# Editing a minibinder against a CENP-V/GFA domain-containing protein

The target is a CENP-V/GFA domain-containing protein.

Target sequence: MADNNFEKHVFKKDRYSKARGGNSCFLNIFCSSCKSHVALYQKDGPGALIRMYLDRIFAPSNLADLQYKGGSKKNLPNLQCKNCHALIGNPMVYELENRLAFRLVPGAFIKKNSDGMYPPLKS

Starting binder sequence: GSSAEEREKERLFNRIFDRFLVALYYAKSEREPRRYFRETLAILRANGLTDYIEEFEQFFEAYMRPYRRGADVNADLDEATVRELLAQ

Folding the sequences together gives this model.
């Protein structure tokens, strides 16, 4: 419901972004199987995308709100494509920063640069 | 306490998993990921991490699904990330 309105997001700037050099980018994440949009995500550092931290998911709201559902990975669903149900990642705890995340399956997703707009302007 | 023990098990699982991910990056054929998976299962059992086996199996099944064989699954990993994982 809330995801039907266009919104341009701005980067979160905090200790996590600073620890990674302070240069963040937005990514659109797509299911590699069916190409459906999965998430708008802020990546805070260089390198491969192997984890998606819950506090860095901006959209859709059902994923972005998972960070508020308590501190245990036991309360989190797997990250699956809404359209084809392919597994994209499992809940995990990144213990070095005490953050909940999805541990991503290599090859299950495609990432493309984003300007922070949601919904994406092209289908 | 038990809370500290749970965090230590999660830390150990993450370390074991990261080494498995590095091994996948260097795999030359589809036979090697299956061997690494079996070896990692044995390591999980030896370290009392049986609670993590179901999620590890789900991950590996998704990794090995036939349709991704037509894509470069290692495109999601890079040398810089692998070096960071190995440095730990």
């Amino acid at each position: 419901m809330a995801d039907n309105n266009f919104e341009k997001h701005v980067f979160k700037k905090d200790r996590y972004s600073k620890a990674r050099g302070g240069n963040s980018c937005f990514l659109n994440i797509f299911c590699s199987s069916c190409k459906s949009h999965v998430a708008l995500y802020q990546k805070d550092g260089p390198g491969a995308l192997i984890r998606m931290y819950l506090d860095r998911i901006f959209a859709p709201s059902n994923l972005a709100d998972l960070q508020y559902k308590g501190g245990s990975k036991k309360n989190l669903p797997n990250l699956q494509c809404k359209n084809c149900h392919a597994l994209i990642g499992n809940p995990m705890v990144y213990e070095l920063e005490n953050r909940l995340a999805f541990r991503l399956v290599p090859g299950a997703f495609i990432k493309k640069n984003s300007d922070g707009m949601y919904p994406p302007l092209k289908s | 306490g038990s809370s500290a023990e749970e965090r230590e098990k999660e830390r150990l699982f993450n370390r074991i998993f990261d080494r498995f991910l590095v091994a996948l990056y260097y795999a030359k054929s589809e036979r090697e990921p299956r061997r690494y998976f079996r070896e990692t299962l044995a390591i999980l059992r030896a370290n009392g991490l049986t609670d993590y086996i179901e999620e590890f199996e789900q991950f590996f099944e998704a990794y090995m699904r036939p349709y991704r064989r037509g894509a470069d699954v290692n495109a999601d990993l890079d040398e810089a990330t692998v070096r960071e994982l190995l440095a730990q």

All structures and binding effects described here come from computation, and none has been measured.

## D78G

The binder's loop residue D78 rests against target G47 and hydrogen-bonds to the backbone of target A48. With glycine here, predicted binding is about the same, so the starting design remains the baseline. G78 has no lasting contact, but binder E84 gains a salt bridge to target R51, which may compensate.

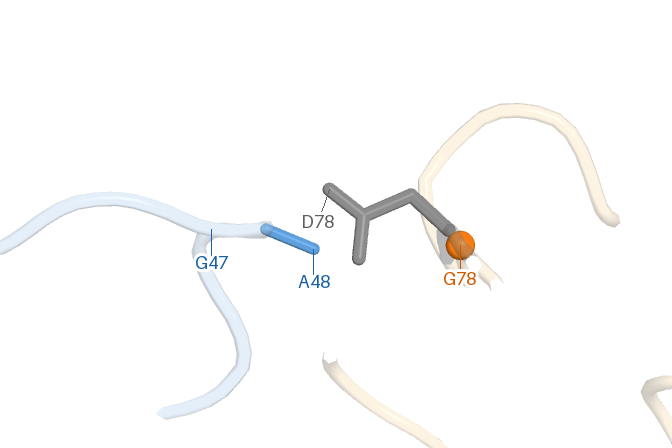
D78G beside target G47 and A48, with the old side chain gray, the new one orange and target residues blue. Only one of the repeated predictions is pictured each time, with dashes for its possible hydrogen bonds; the text follows the consensus of the predictions, so the two can differ.

## R11N

R11, in the binder's first helix, lies against target E95. Asparagine is computed to be neutral and is not kept. It hydrogen-bonds to E95 while binder R15 forms a salt bridge there, suggesting that a neighbor can supply the positive charge.

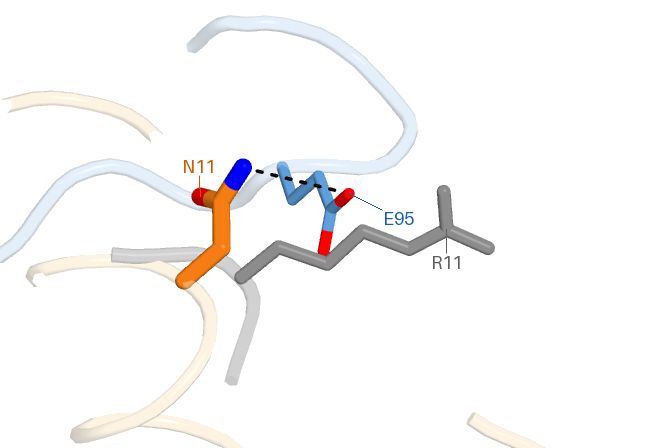
R11N with target E95.

## L21D/E55D

Binder L21 in helix 1 grazes target I50 and P106, while binder E55 in helix 3 forms a salt bridge with target K73. Changing both to aspartate is predicted to impair binding, and the baseline stands. The binder shifts: its D21 and D18 pair with target R103, and the shorter D55 loses K73. Either that loss or a charge near nonpolar residues could be responsible.

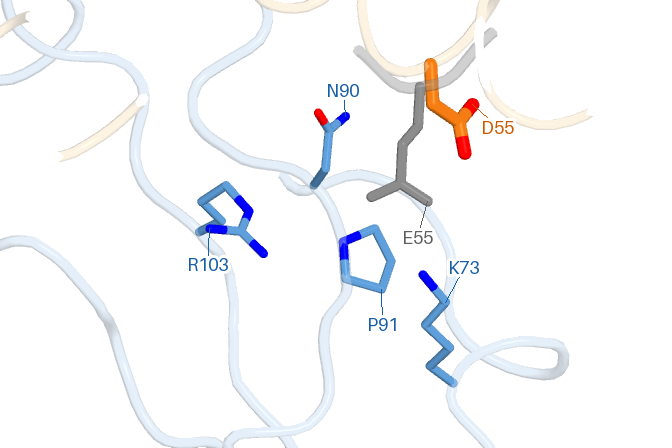
E55D with target K73, N90, P91 and R103.

## F17V/L21F

This mutant shrinks binder F17, which lies against target R103, and enlarges the lightly engaged L21 one turn away. It matches the baseline in silico and is set aside. V17 still meets R103, and F21 contacts target R103 and P106, so the new ring may offset the one removed.

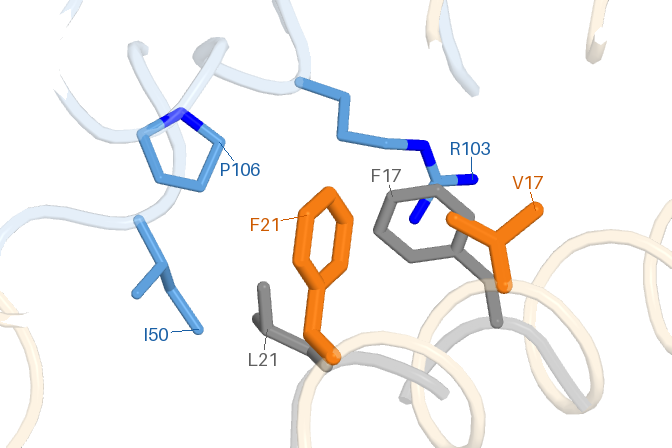
L21F and F17V with target I50, R103 and P106.

## F17D

Here the binder's F17 ring, next to target R103, gives way to an acid. Predicted binding hardly moves, and the edit is dropped. D17 forms a salt bridge with R103, and binder L21 settles against target P106. The charge pairing may only repay the cost of stripping water from both partners.

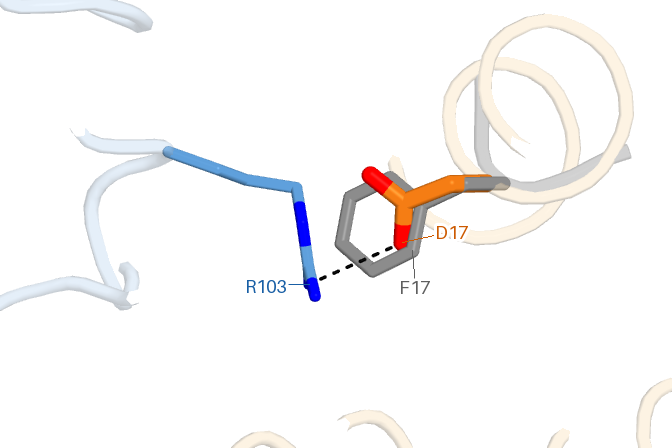
F17D with target R103.

## L77E

The binder's loop residue L77 only brushes target A48 and I50. Glutamate makes no clear computed difference and is not adopted. E77 finds no steady partner, although binder L21 gains contact with target R103 and P106. Position 77 appears peripheral.

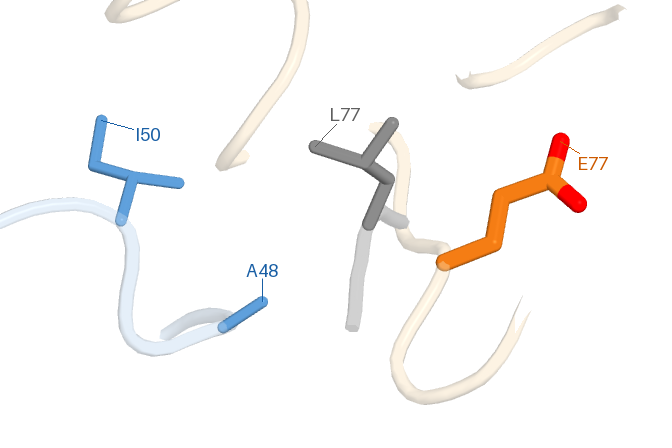
L77E with target A48 and I50.

## A62S

Binder A62, in helix 3, nestles against target L87 and V105. The serine mutant performs like the baseline in silico, so alanine stays. S62 retains both contacts and adds a hydrogen bond to the L87 backbone. It seems small enough to fit, though the bond may merely replace one with water.

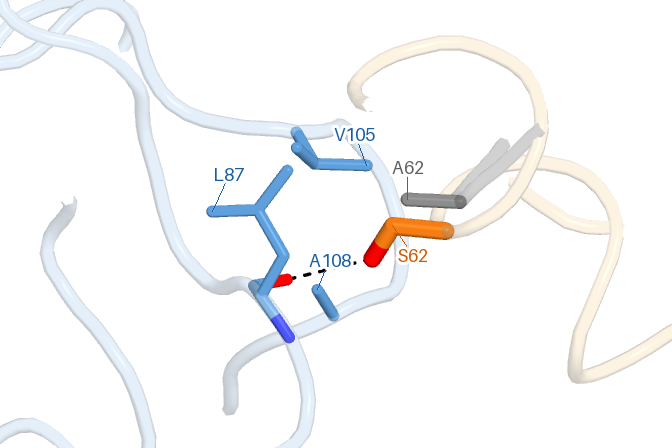
A62S with target L87, V105 and A108.

## A62P

Proline now replaces the same alanine beside target L87 and V105. This edit is computed to be strongly unfavorable and is discarded. Both contacts vanish, while binder Q88 meets target L96. Proline lacks the backbone NH that a helix uses for hydrogen bonding, so it probably distorts helix 3 at the interface.

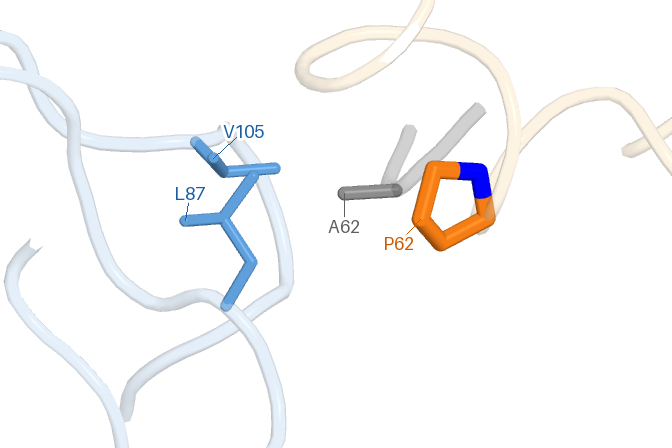
A62P with target L87 and V105.

## F17M

Binder F17, against target R103, becomes methionine. The mutant outperforms the starting design in silico and becomes the baseline. M17 keeps the R103 contact, binder L21 reaches target P106, and binder V73 makes a backbone hydrogen bond with target G107. A flexible side chain may let the surfaces fit more closely. The L21 contact alone is an unlikely explanation, since it also appears in the neutral F17D and L77E mutants.

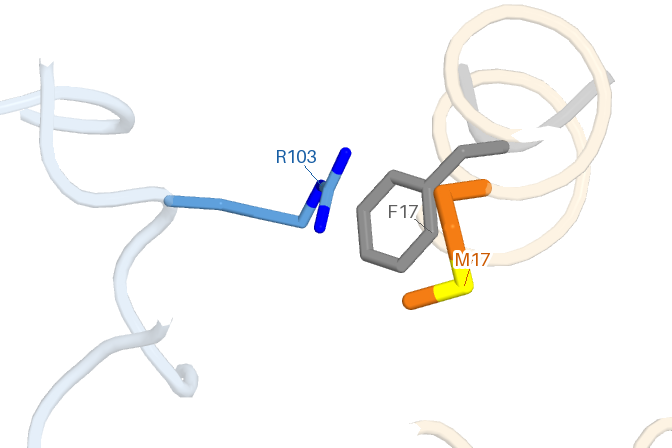
F17M with target R103.

## D76P

In this baseline, the binder's loop residue D76 touches target F109 and pairs with target K111. Proline leaves predicted binding essentially unchanged and is not retained. Both contacts disappear, as do those between binder V73 and target G107, suggesting that these loop interactions contribute little.

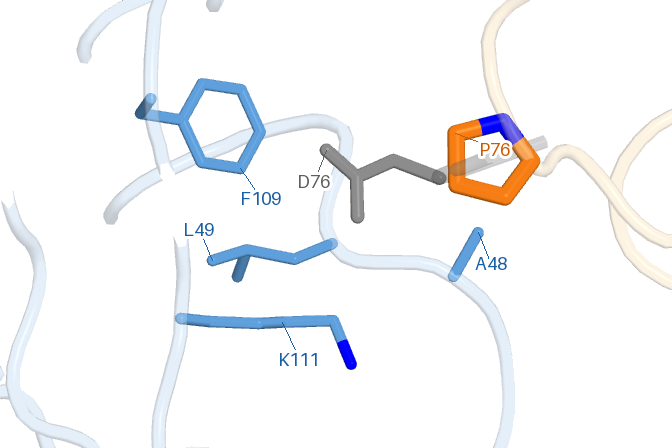
D76P with target A48, L49, F109 and K111.

## E10A/D78L

Binder E10 in helix 1 forms a salt bridge with target K73, while binder D78 now only skims target G47 and A48. The double mutant underperforms in silico and is rejected. A10 loses contact, L78 meets target P106, and binder V73 and T81 lose hydrogen bonds to the target backbone. Since position 78 tolerated glycine earlier, the missing salt bridge is a plausible cause, but leucine could also disturb the loop.

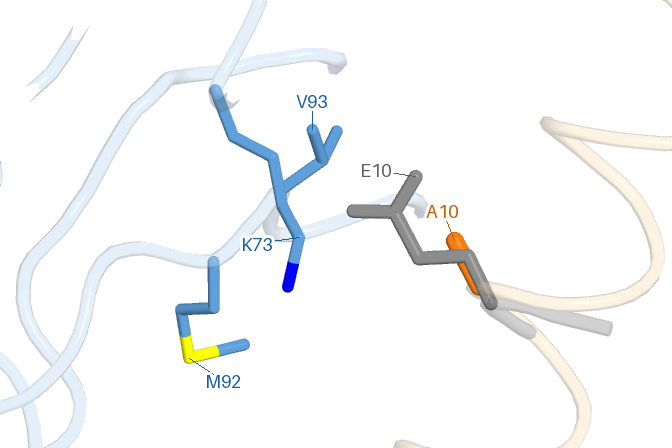
E10A with target K73, M92 and V93.

## R11L

Leucine replaces binder R11 alongside target E95. The computed effect is negligible, and arginine stays. L11 still touches E95, so, as with asparagine, a positive charge here appears dispensable.

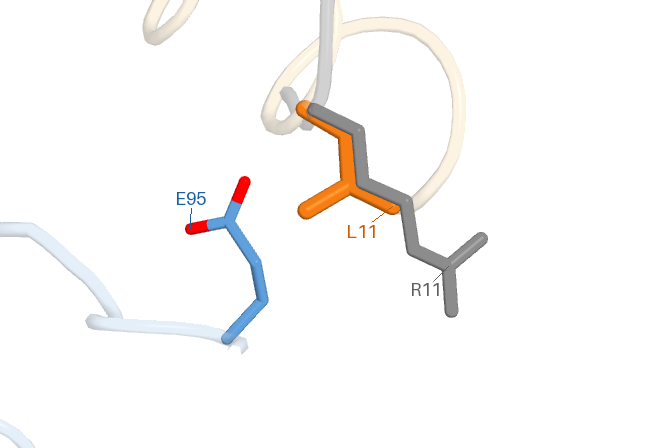
R11L with target E95.

## F59L

Binder F59, in helix 3, lies across target R103, L104, V105 and P106. Leucine is predicted to impair binding and is not kept. L59 contacts target N90 instead of that stretch, with small rearrangements at binder E55, V73 and D76. The smaller, branched side chain probably cannot cover the surface that the flat ring spans.

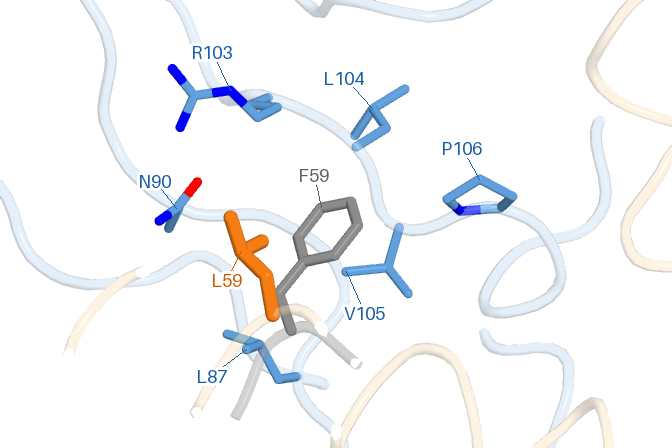
F59L with target L87, N90 and R103 through P106.

## F13Y/Y36H

Binder F13 in helix 1 has only glancing contact with target R103, and binder Y36 in helix 2 has no steady target partner. Together the edits are computed to be favorable, and both join the baseline. Neither new side chain adds a contact, while the hydrogen bond to target G107 passes from binder V73 to D76. The contacts do not explain the gain.

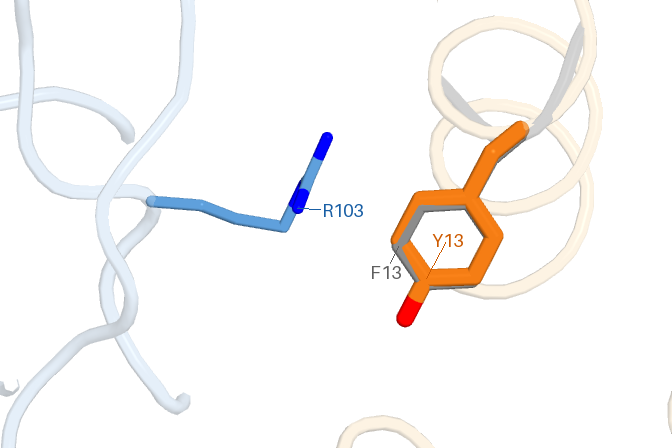
F13Y with target R103.

## E55G/P66N

In the binder's third helix, E55 now touches target N90 and pairs with target R103, while P66 rests on target G107. This mutant is predicted to improve binding and is carried forward. G55 makes little contact, but N66 stays against G107 and hydrogen-bonds to the target P106 backbone. Binder Q58 reaches target N78, and binder R69 engages target S32 and G107, although binder R11, V73 and D76 lose interactions. Removing proline may relax the helix, but neither edit is tested alone.

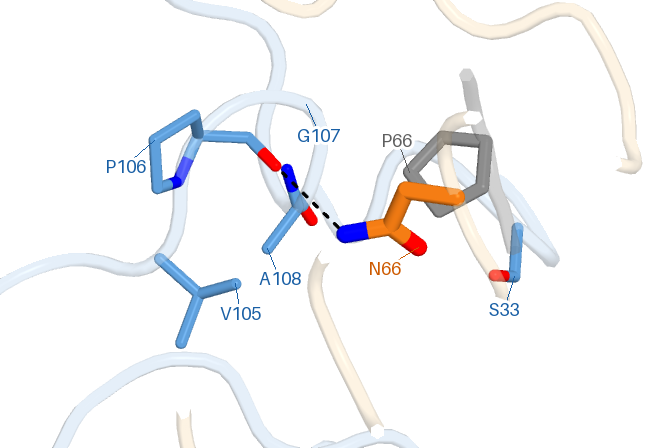
P66N with target S33 and V105 through A108.

## E6R/R11Q

In the binder's first helix, E6 grazes target K74 and R11 leans on target E95. The mutant is level with the baseline in silico and is left behind. R6 has no stable partner and Q11 preserves the E95 contact, consistent with two permissive positions.

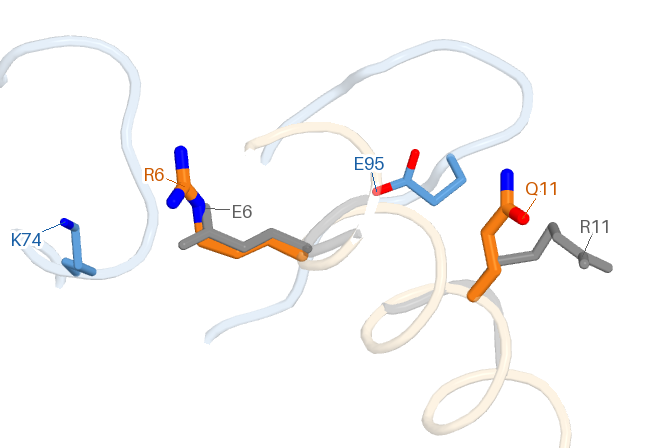
R11Q and E6R with target K74 and E95.

## R7S

Binder R7, also in helix 1, just reaches target E95 and N98. Serine has no appreciable effect on predicted binding, so the baseline holds. S7 loses these marginal contacts, which presumably add little.

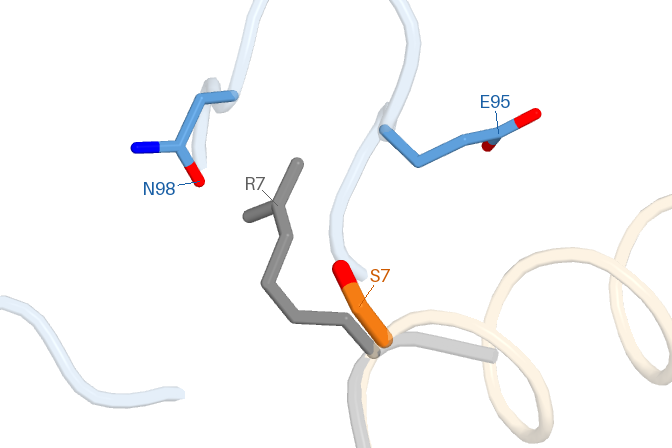
R7S with target E95 and N98.

## N14W/V73D

Binder N14 in helix 1 hydrogen-bonds to target E95, R103 and the V93 backbone, while the binder's loop residue V73 touches target P106. The pair of edits is computed to be unfavorable and is dropped. W14 lies against target M92 and R103 without those bonds, and D73 still meets P106. Among other rearrangements, binder M17 and F59 lose R103, and binder N66 loses its bond to P106. Tryptophan's bulk probably disrupts a polar network, though V73D may contribute.

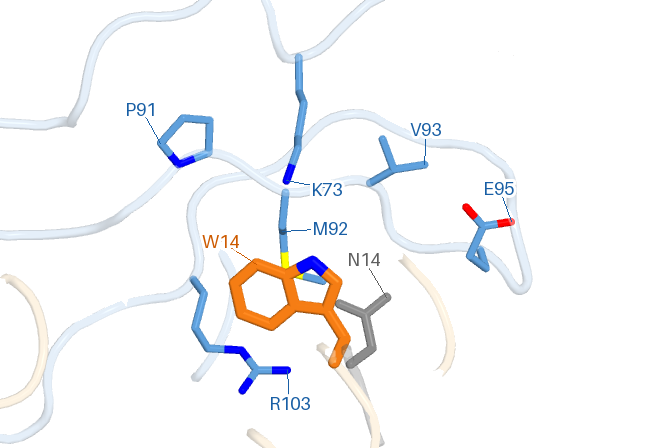
N14W with target K73, P91, M92, V93, E95 and R103.

## Y13H/Y52D

Binder Y13 sits at the edge of target R103, and binder Y52 in helix 3 brushes target K73. Predicted binding is about the same with both replaced, and neither edit is adopted. H13 hydrogen-bonds to K73 and D52 forms a salt bridge with it. Because binder E10 already pairs with that lysine, extra partners may offer little.

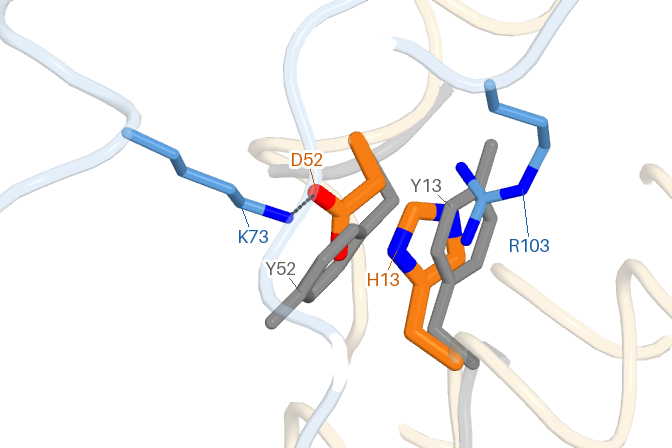
Y13H and Y52D with target K73 and R103.

## F13Y/F17M/Y36H/E55G/P66N: the final design

The best design carries these five edits and outperforms the starting design in silico by a wide margin. Its interface is predicted with confidence.

Final binder sequence: GSSAEEREKERLYNRIMDRFLVALYYAKSEREPRRHFRETLAILRANGLTDYIEGFEQFFEAYMRNYRRGADVNADLDEATVRELLAQ

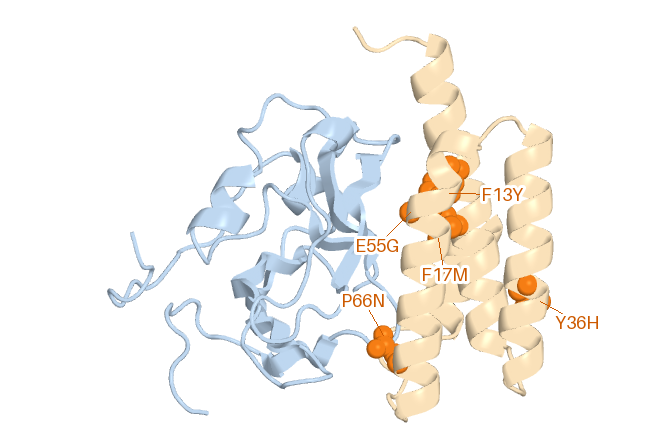
The final complex, with the target pale blue, the binder pale orange and side chains that differ from the start as orange spheres.

## What this target wants from a binder

The predictions favor nonpolar coverage of the target stretch from R103 to P106. On the binder, that means an aromatic ring at 59, flexible methionine at 17, and support from L21 and Y63. Binder position 62 suits a small residue, alanine or serine, against target L87 and V105.

Around this patch, the favored designs keep an acid at binder position 10 for target K73 and a compact amide at 14 for target V93, E95 and R103, although the evidence for both comes from double mutants. Binder N66, which bonds to the target backbone, is favored together with G55. Binder Y13 and H36 are also favored as a pair, for unclear reasons.

Binder positions 6, 7, 11, 76 and 77 tolerate the replacements tried, and an added salt bridge or hydrogen bond often brings no predicted gain. The predictions argue most strongly against proline at 62, and also against leucine at 59 and the pairs L21D/E55D, E10A/D78L and N14W/V73D.